Target: glutaredoxin domain-containing protein from Bacillaceae, possibly a single domain of it: MIMNTKVVIYTAEGCSFCIKQKEWLDNHSIEYKEKKVEFEKNRQELLEKKVLGVPYTIIKIEDEPNEITVAGFKLNKLESLLLED

Starting nanobody, numbered sequentially along its chain: QVQLQESGGGLVQAGGSLRLSCAASGSTSSIKSMGWYRQAPGKEREFVAGINIDGVDVYADSVKGRFTISRDNAKNTVYLQMNSLKPEDTAVYYCAVTNRPSLRALLRPRSDDLYWGQGTQVTVSS

Predicted starting complex, target first:
Amino acid sequence: MIMNTKVVIYTAEGCSFCIKQKEWLDNHSIEYKEKKVEFEKNRQELLEKKVLGVPYTIIKIEDEPNEITVAGFKLNKLESLLLED
Amino acid sequence: QVQLQESGGGLVQAGGSLRLSCAASGSTSSIKSMGWYRQAPGKEREFVAGINIDGVDVYADSVKGRFTISRDNAKNTVYLQMNSLKPEDTAVYYCAVTNRPSLRALLRPRSDDLYWGQGTQVTVSS
């Protein structure tokens, strides 16, 4: 199903919660862009945001001016933000 | 028929705090998710924070860490604690409620899904 939502997840190798979150997104057919912090540009983006850990999720909903961010592995929050009622 | 009454707005110096309240009355048993929005002069109304009936909360990135949403289900009231206020926070703040259980319902434009309050002015001076 095509959604009016862009999802970006920052991840690191060896991050078990990142793997679990990606599996959850895949199981719900939610498209996302993965940004691995092993790449310097992605690490710098998190530092500029003052983010200290992964997974870190940015959700941009079409027509909403502000980004919505989720720090850490928060499935009940992701469900409420990304799934239809 | 749900009626919403916001309170707690006002004038505050930068760095200060305000607490907004929104009390719902009428057919309140249908309320599932509640949220705060704001509109500054010349700008579109934007989402600030939302909370569902289970207490799961979400914030716009511009207010995260400074604002806290909470609700008292027994009083059918939603609150917005606003700390470290900046002049950029100056706006009319609106509360809204919906019978939809997801926080996505507060972010998606379905114009007849939300019941809106009349708004309360927050002005942050430098």

Every structure and outcome here comes from computation, and no binding has been measured.

## Mutant 1: position 103

What does L103Y, in the nanobody's CDR3, do to the starting design?

Prediction: The mutant ranks lower. L103 rests against S80 in the target's helix and hydrogen-bonds to it through its backbone. Tyrosine also reaches target L81, but part of the bonding to S80 is lost, including a backbone bond from neighbouring R104. The larger ring may unsettle the loop's fit along the helix.

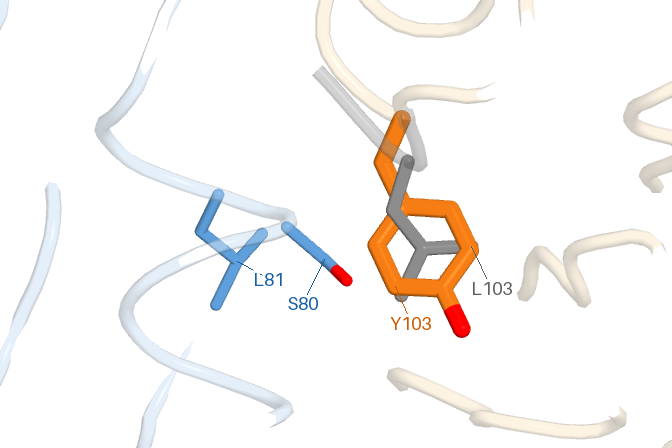
L103Y beside target S80 and L81, with the old side chain gray, the new one orange and target residues blue. Here and below, any dashes link polar atoms that lie close in one sampled model; some don't hold up in repeat predictions, and the text doesn't count them.

## Mutant 2: position 56

How does V56I, in CDR2, compare with the starting design?

Prediction: Predicted affinity is higher. Valine lies against target K77, while isoleucine, one carbon larger, touches both K77 and N76. Covering more of the helix probably outweighs the loss of packing between binder S102 and target S80. This mutant becomes the current lead.

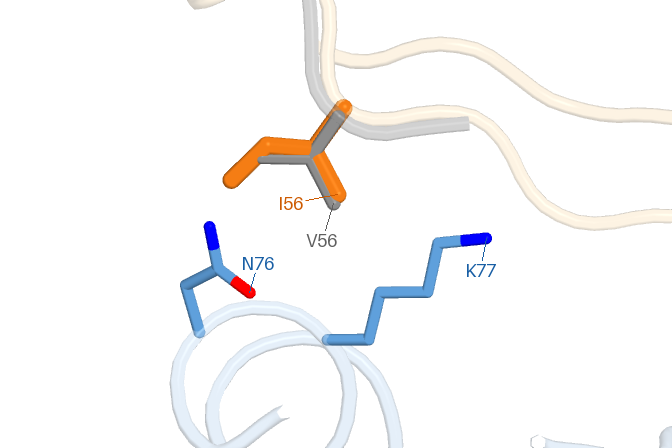
V56I with target N76 and K77.

## Mutant 3: positions 58 and 108

What happens when V58E in CDR2 is paired with R108T in CDR3?

Prediction: The predicted effect is negative. Position 58 trades a hydrophobic contact with target L81 for a salt bridge to K77. Threonine only grazes target I61, which R108 lay against, and framework E46 loses its hold on target P65 and N66. The salt bridge evidently does not compensate, though neither mutation can be blamed alone. The lead is unchanged.

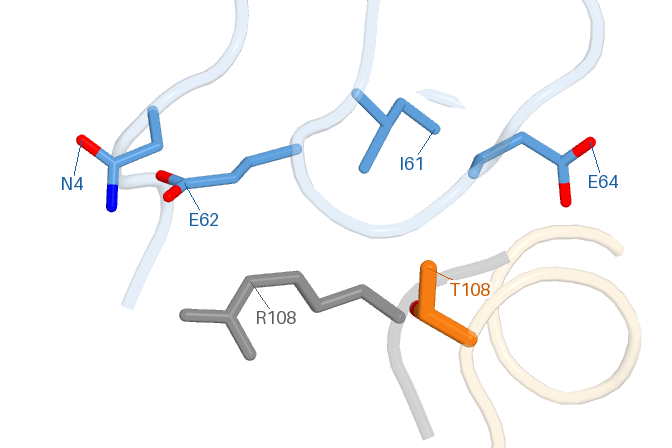
R108T near target N4, I61, E62 and E64.

## Mutant 4: positions 101, 104 and 105

How do the CDR3 mutations P101Y, R104T and A105H fare together?

Prediction: The mutant is less likely to bind than the lead, by the model. Y101 and H105 form hydrogen bonds to target D85. Threonine, however, lacks the reach and charge of R104, giving up its salt bridge to target E84 and its hydrogen bonds to T5 and the L81 backbone. That loss is a plausible cause, though not an isolated one.

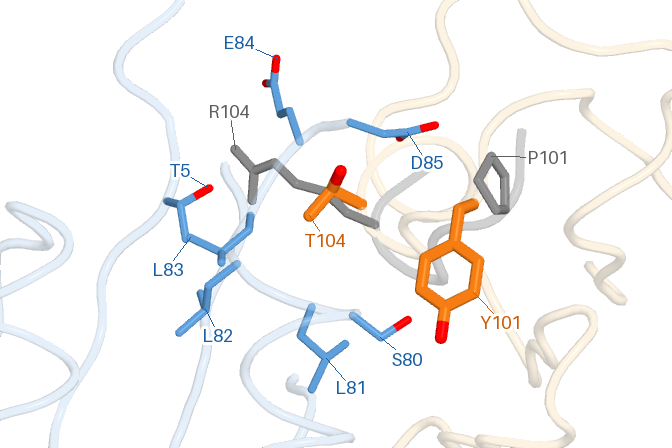
R104T and P101Y with target T5 and S80 through D85.

## Mutant 5: positions 52, 103 and 107

What comes of combining N52E in CDR2 with L103Y and L107F in CDR3?

Prediction: This mutant ranks far below the lead, and the model cannot place it reliably on the target. In the lead, N52 and L103 sit by target S80, and L107 nestles against target I61 and I68. The aromatic rings may crowd these sites, but without a dependable structure that is conjecture.

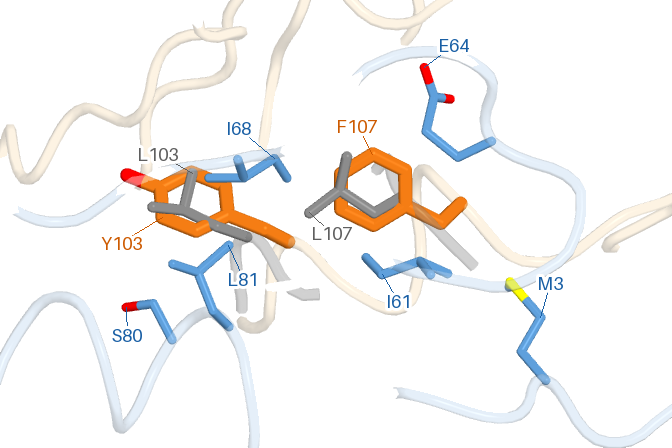
L107F and L103Y with target M3, I61, E64, I68, S80 and L81.

## Mutant 6: positions 58 and 108

What is the effect of V58A together with R108S?

Prediction: Predicted affinity is much higher. Alanine keeps the contact with target L81, serine makes only glancing contact with target I61, and binder N52 gains a hydrogen bond to target S80. Smaller side chains may let the nanobody settle more comfortably against the helix, although the credit cannot be divided between them. Both mutations join V56I in the current lead.

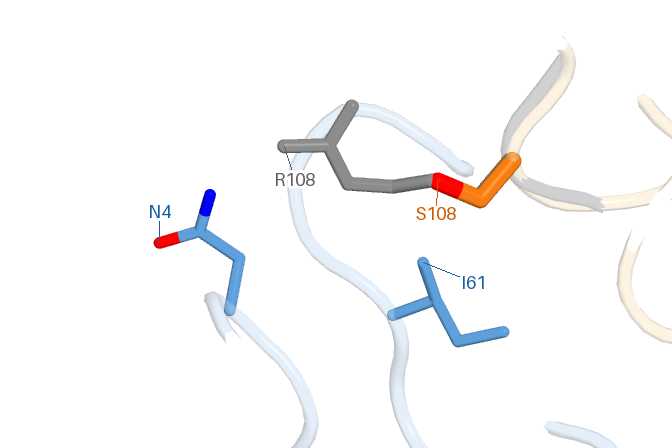
R108S near target N4 and I61.

## Mutant 7: position 104

How does R104W alone compare with the current lead?

Prediction: It is predicted to be harmful. Tryptophan spreads across target M3 and L81 through E84 and keeps the backbone bond to S80. It forfeits arginine's salt bridge to E84 and hydrogen bonds to T5 and L81, and binder R100 loses its salt bridge to target D85. Broad packing seems a poor substitute for those polar interactions.

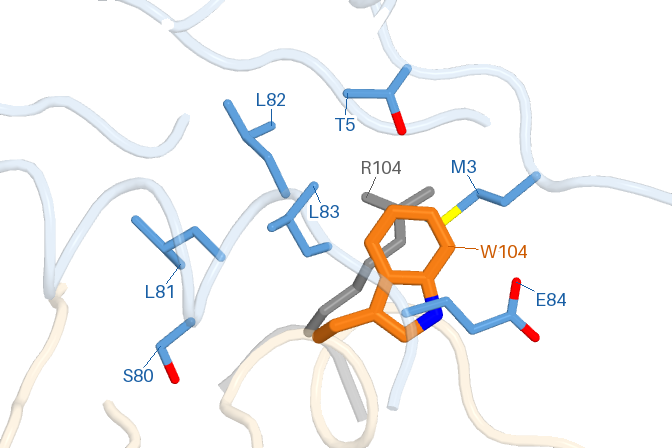
R104W among target M3, T5 and S80 through E84.

## Mutant 8: positions 56, 100 and 103

What do I56N, R100W and L103V do in combination?

Prediction: The predicted effect is strongly negative, and no trustworthy binding arrangement emerges. In the lead, I56 covers target N76 and K77, CDR3's R100 pairs with D85, and L103 lies along S80 and L81. The mutations add polarity, remove a charge and shorten a side chain, respectively, and any of these could contribute.

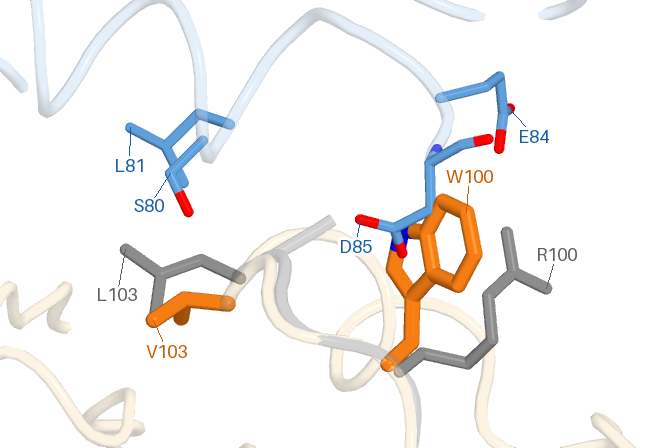
L103V and R100W laid onto the earlier design's pose, with target S80, L81, E84 and D85.

## Mutant 9: positions 100, 102 and 104

Where does the CDR3 trio R100K, S102F and R104L rank?

Prediction: It ranks far lower than the lead. Lysine retains the charge of R100 but makes no lasting contact with the target. F102 exchanges hydrogen bonds to target D85 for packing against L81, L83 and E84, while L104 shifts to target T5, I59 and I61. Together they dismantle the polar network around the target's acidic tail, which probably explains the drop.

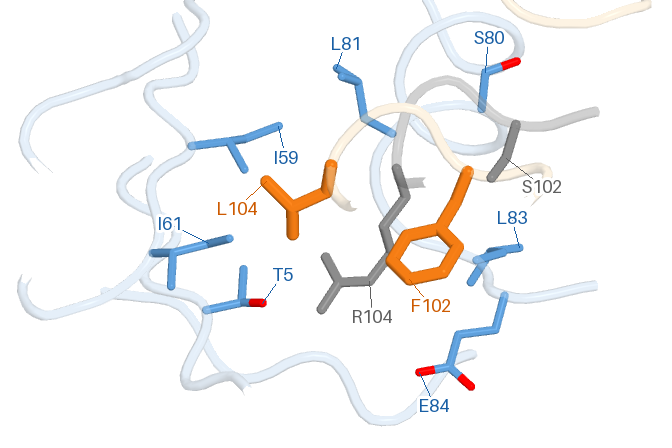
R104L and S102F with target T5, I59, I61, S80, L81, L83 and E84.

## Mutant 10: position 108

What does S108T do on its own?

Prediction: It is predicted to be harmless, ranking about level with the lead. Threonine's extra methyl group allows packing against target M3 and I61, with no clear benefit, so serine stays. This tolerance hints that V58E was the costlier mutation in mutant 3, although the surrounding sequence differs.

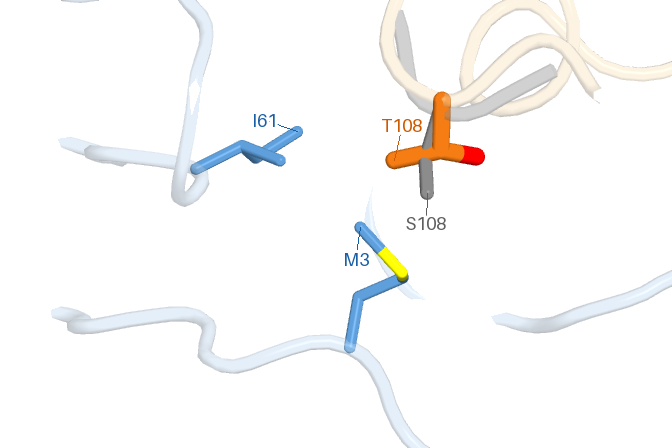
S108T beside target M3 and I61.

## Mutant 11: position 100

How does the single mutation R100N affect the lead?

Prediction: The mutant is much less likely to bind, by the model. Short, neutral asparagine scarcely reaches target D85, so the salt bridge disappears. Binder S102 also loses its hydrogen bonds to D85, and N52 its bond to target S80. Arginine appears to help organize the interface beyond its own contact.

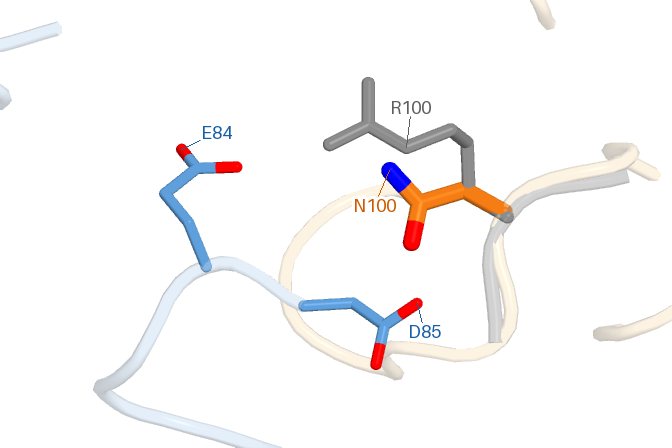
R100N near target E84 and D85.

## Mutant 12: positions 52 and 101

What follows from making N52M and P101T together?

Prediction: Predicted affinity is lower than the lead's. Threonine adds hydrogen bonding to target D85, where proline only packed. Methionine drops the hydrogen bond from N52 to target S80, and binder A58 loses touch with target L81. A looser CDR2, or a CDR3 without proline's stiffness, could account for the result.

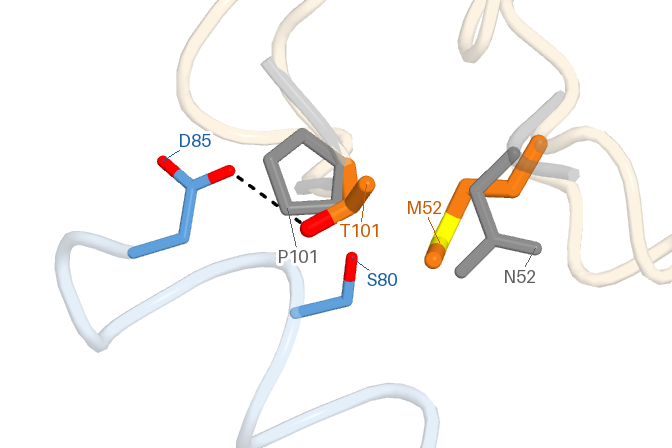
P101T and N52M with target S80 and D85.

## Mutant 13: positions 52, 56 and 100

How does the lead respond to N52H, I56L and R100Y?

Prediction: The mutant ranks far lower, and its position on the target is uncertain. The mutations replace residues that contact target S80, the N76 and K77 pair, and D85, respectively. Given the result for R100N, losing arginine may be enough, but the CDR2 changes could add to the cost.

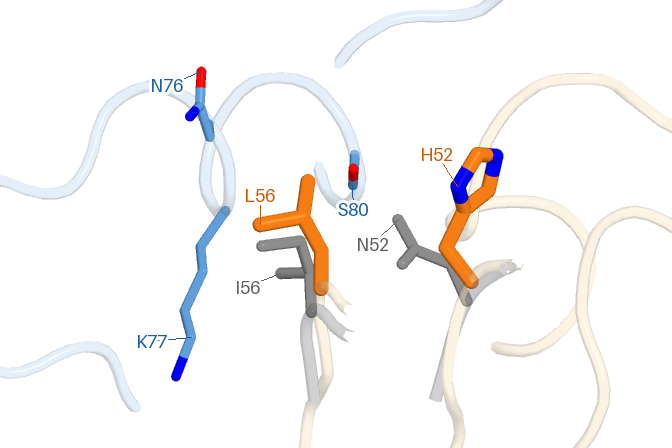
I56L and N52H with target N76, K77 and S80.

## Mutant 14: positions 105 and 108

What do A105P and S108I, both in CDR3, do together?

Prediction: The pair is predicted to be very harmful. A105 and S108 merely brush target D85 and I61, their replacements make no consistent contact, and binder N52 loses its bond to target S80. These small changes hardly explain so large a drop. Proline's restricted backbone or isoleucine's bulk may distort the loop.

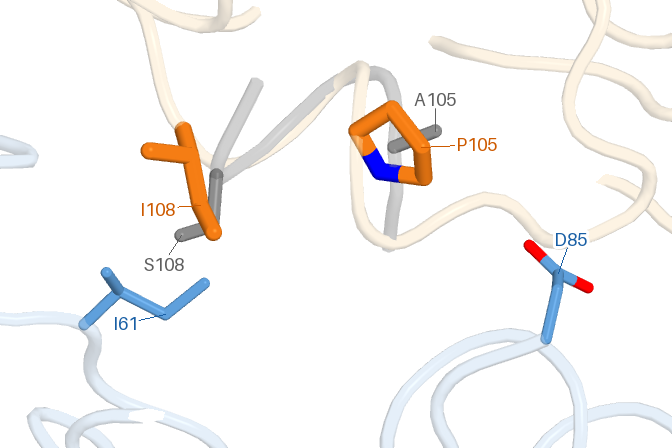
S108I and A105P with target I61 and D85.

## Mutant 15: positions 59, 109 and 112

What is the result of Y59N in CDR2 with P109T and D112S in CDR3?

Prediction: The predicted effect is positive. Where P109 had no stable contact, threonine lies against target E64 and hydrogen-bonds to it. Binder R104 also extends its contacts to target M3, though the salt bridge from binder D57 to target K77 is lost. Position 59 stays marginal and 112 stays clear of the target. P109T is the most visible contributor, but it is never tested alone. All three mutations enter the current lead.

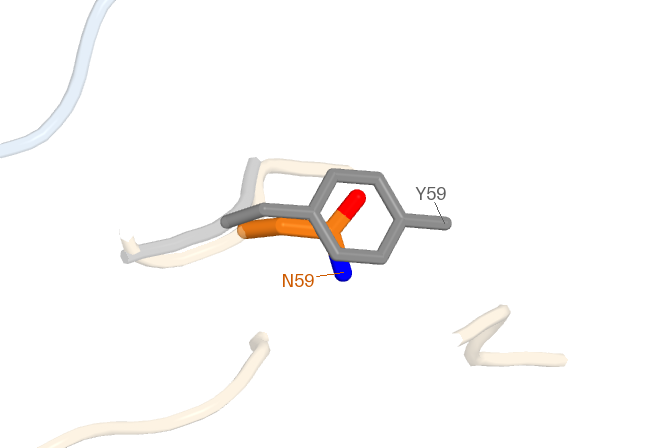
Y59N, with no target residue close enough to be drawn.

## Mutant 16: positions 104 and 107

How do R104K and L107I compare with the current lead?

Prediction: The mutant ranks lower. Lysine keeps the salt bridge to target E84 but loses arginine's hydrogen bonds to M3, T5 and L81, suggesting that charge alone is insufficient. Isoleucine still touches target I61 and I68 but no longer M3 or L81, and binder T109 lets go of target E64. Either mutation could be responsible.

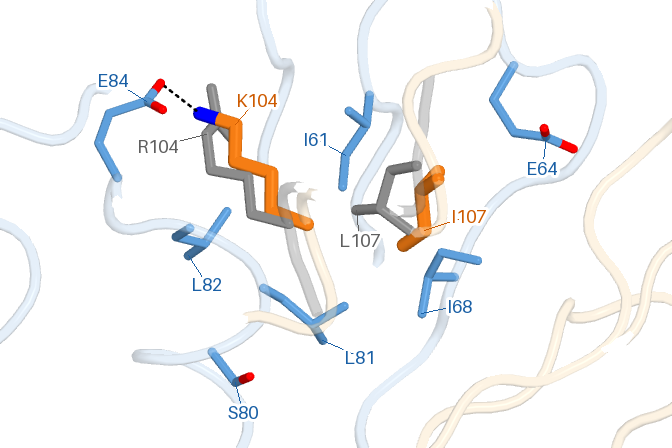
R104K and L107I with target I61, E64, I68, S80, L81, L82 and E84.

## What the predictions favor

The best design overall is mutant 15, which carries V56I, V58A, Y59N, R108S, P109T and D112S. It ranks far above the start, and its interface is modelled with confidence.

Final sequence: QVQLQESGGGLVQAGGSLRLSCAASGSTSSIKSMGWYRQAPGKEREFVAGINIDGIDANADSVKGRFTISRDNAKNTVYLQMNSLKPEDTAVYYCAVTNRPSLRALLSTRSSDLYWGQGTQVTVSS

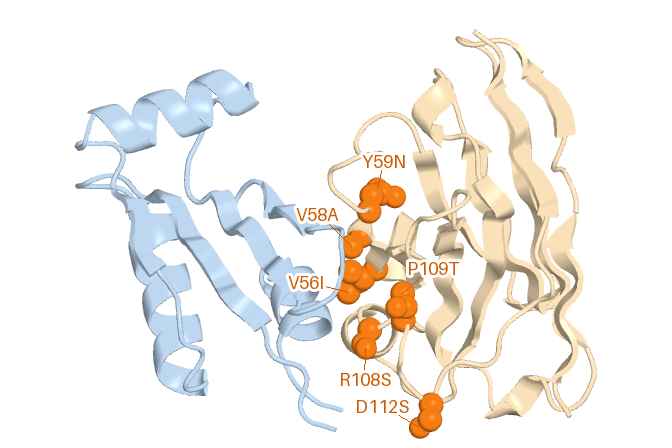
The final complex, with the target pale blue, the binder pale orange and side chains that differ from the start as orange spheres.

The predictions favor a CDR3 that meets the target's last helix and acidic tail with polar interactions. Binder R104 supplies both charge and hydrogen bonding, while S102 bonds to target D85. R100 is also preferred: every mutant replacing it ranks far lower, although its salt bridge is not a steady feature of the final model.

Nonpolar contacts are best served by modest side chains: I56 against target N76 and K77, A58 against L81, L103 along S80 and L81, and L107 against M3, I61, I68 and L81. Small polar residues suit the rest, with N52 bonding to target S80, T109 bonding to E64, and serine or threonine at 108. Framework residues E46, F47, A60 and D61 hold the target stretch from P65 to T69.

The predictions argue against aromatic rings at binder positions 103 and 104 and against giving up either R100 or R104. With less certainty, they also disfavor glutamate at 58, replacing N52, and pairing proline at 105 with isoleucine at 108.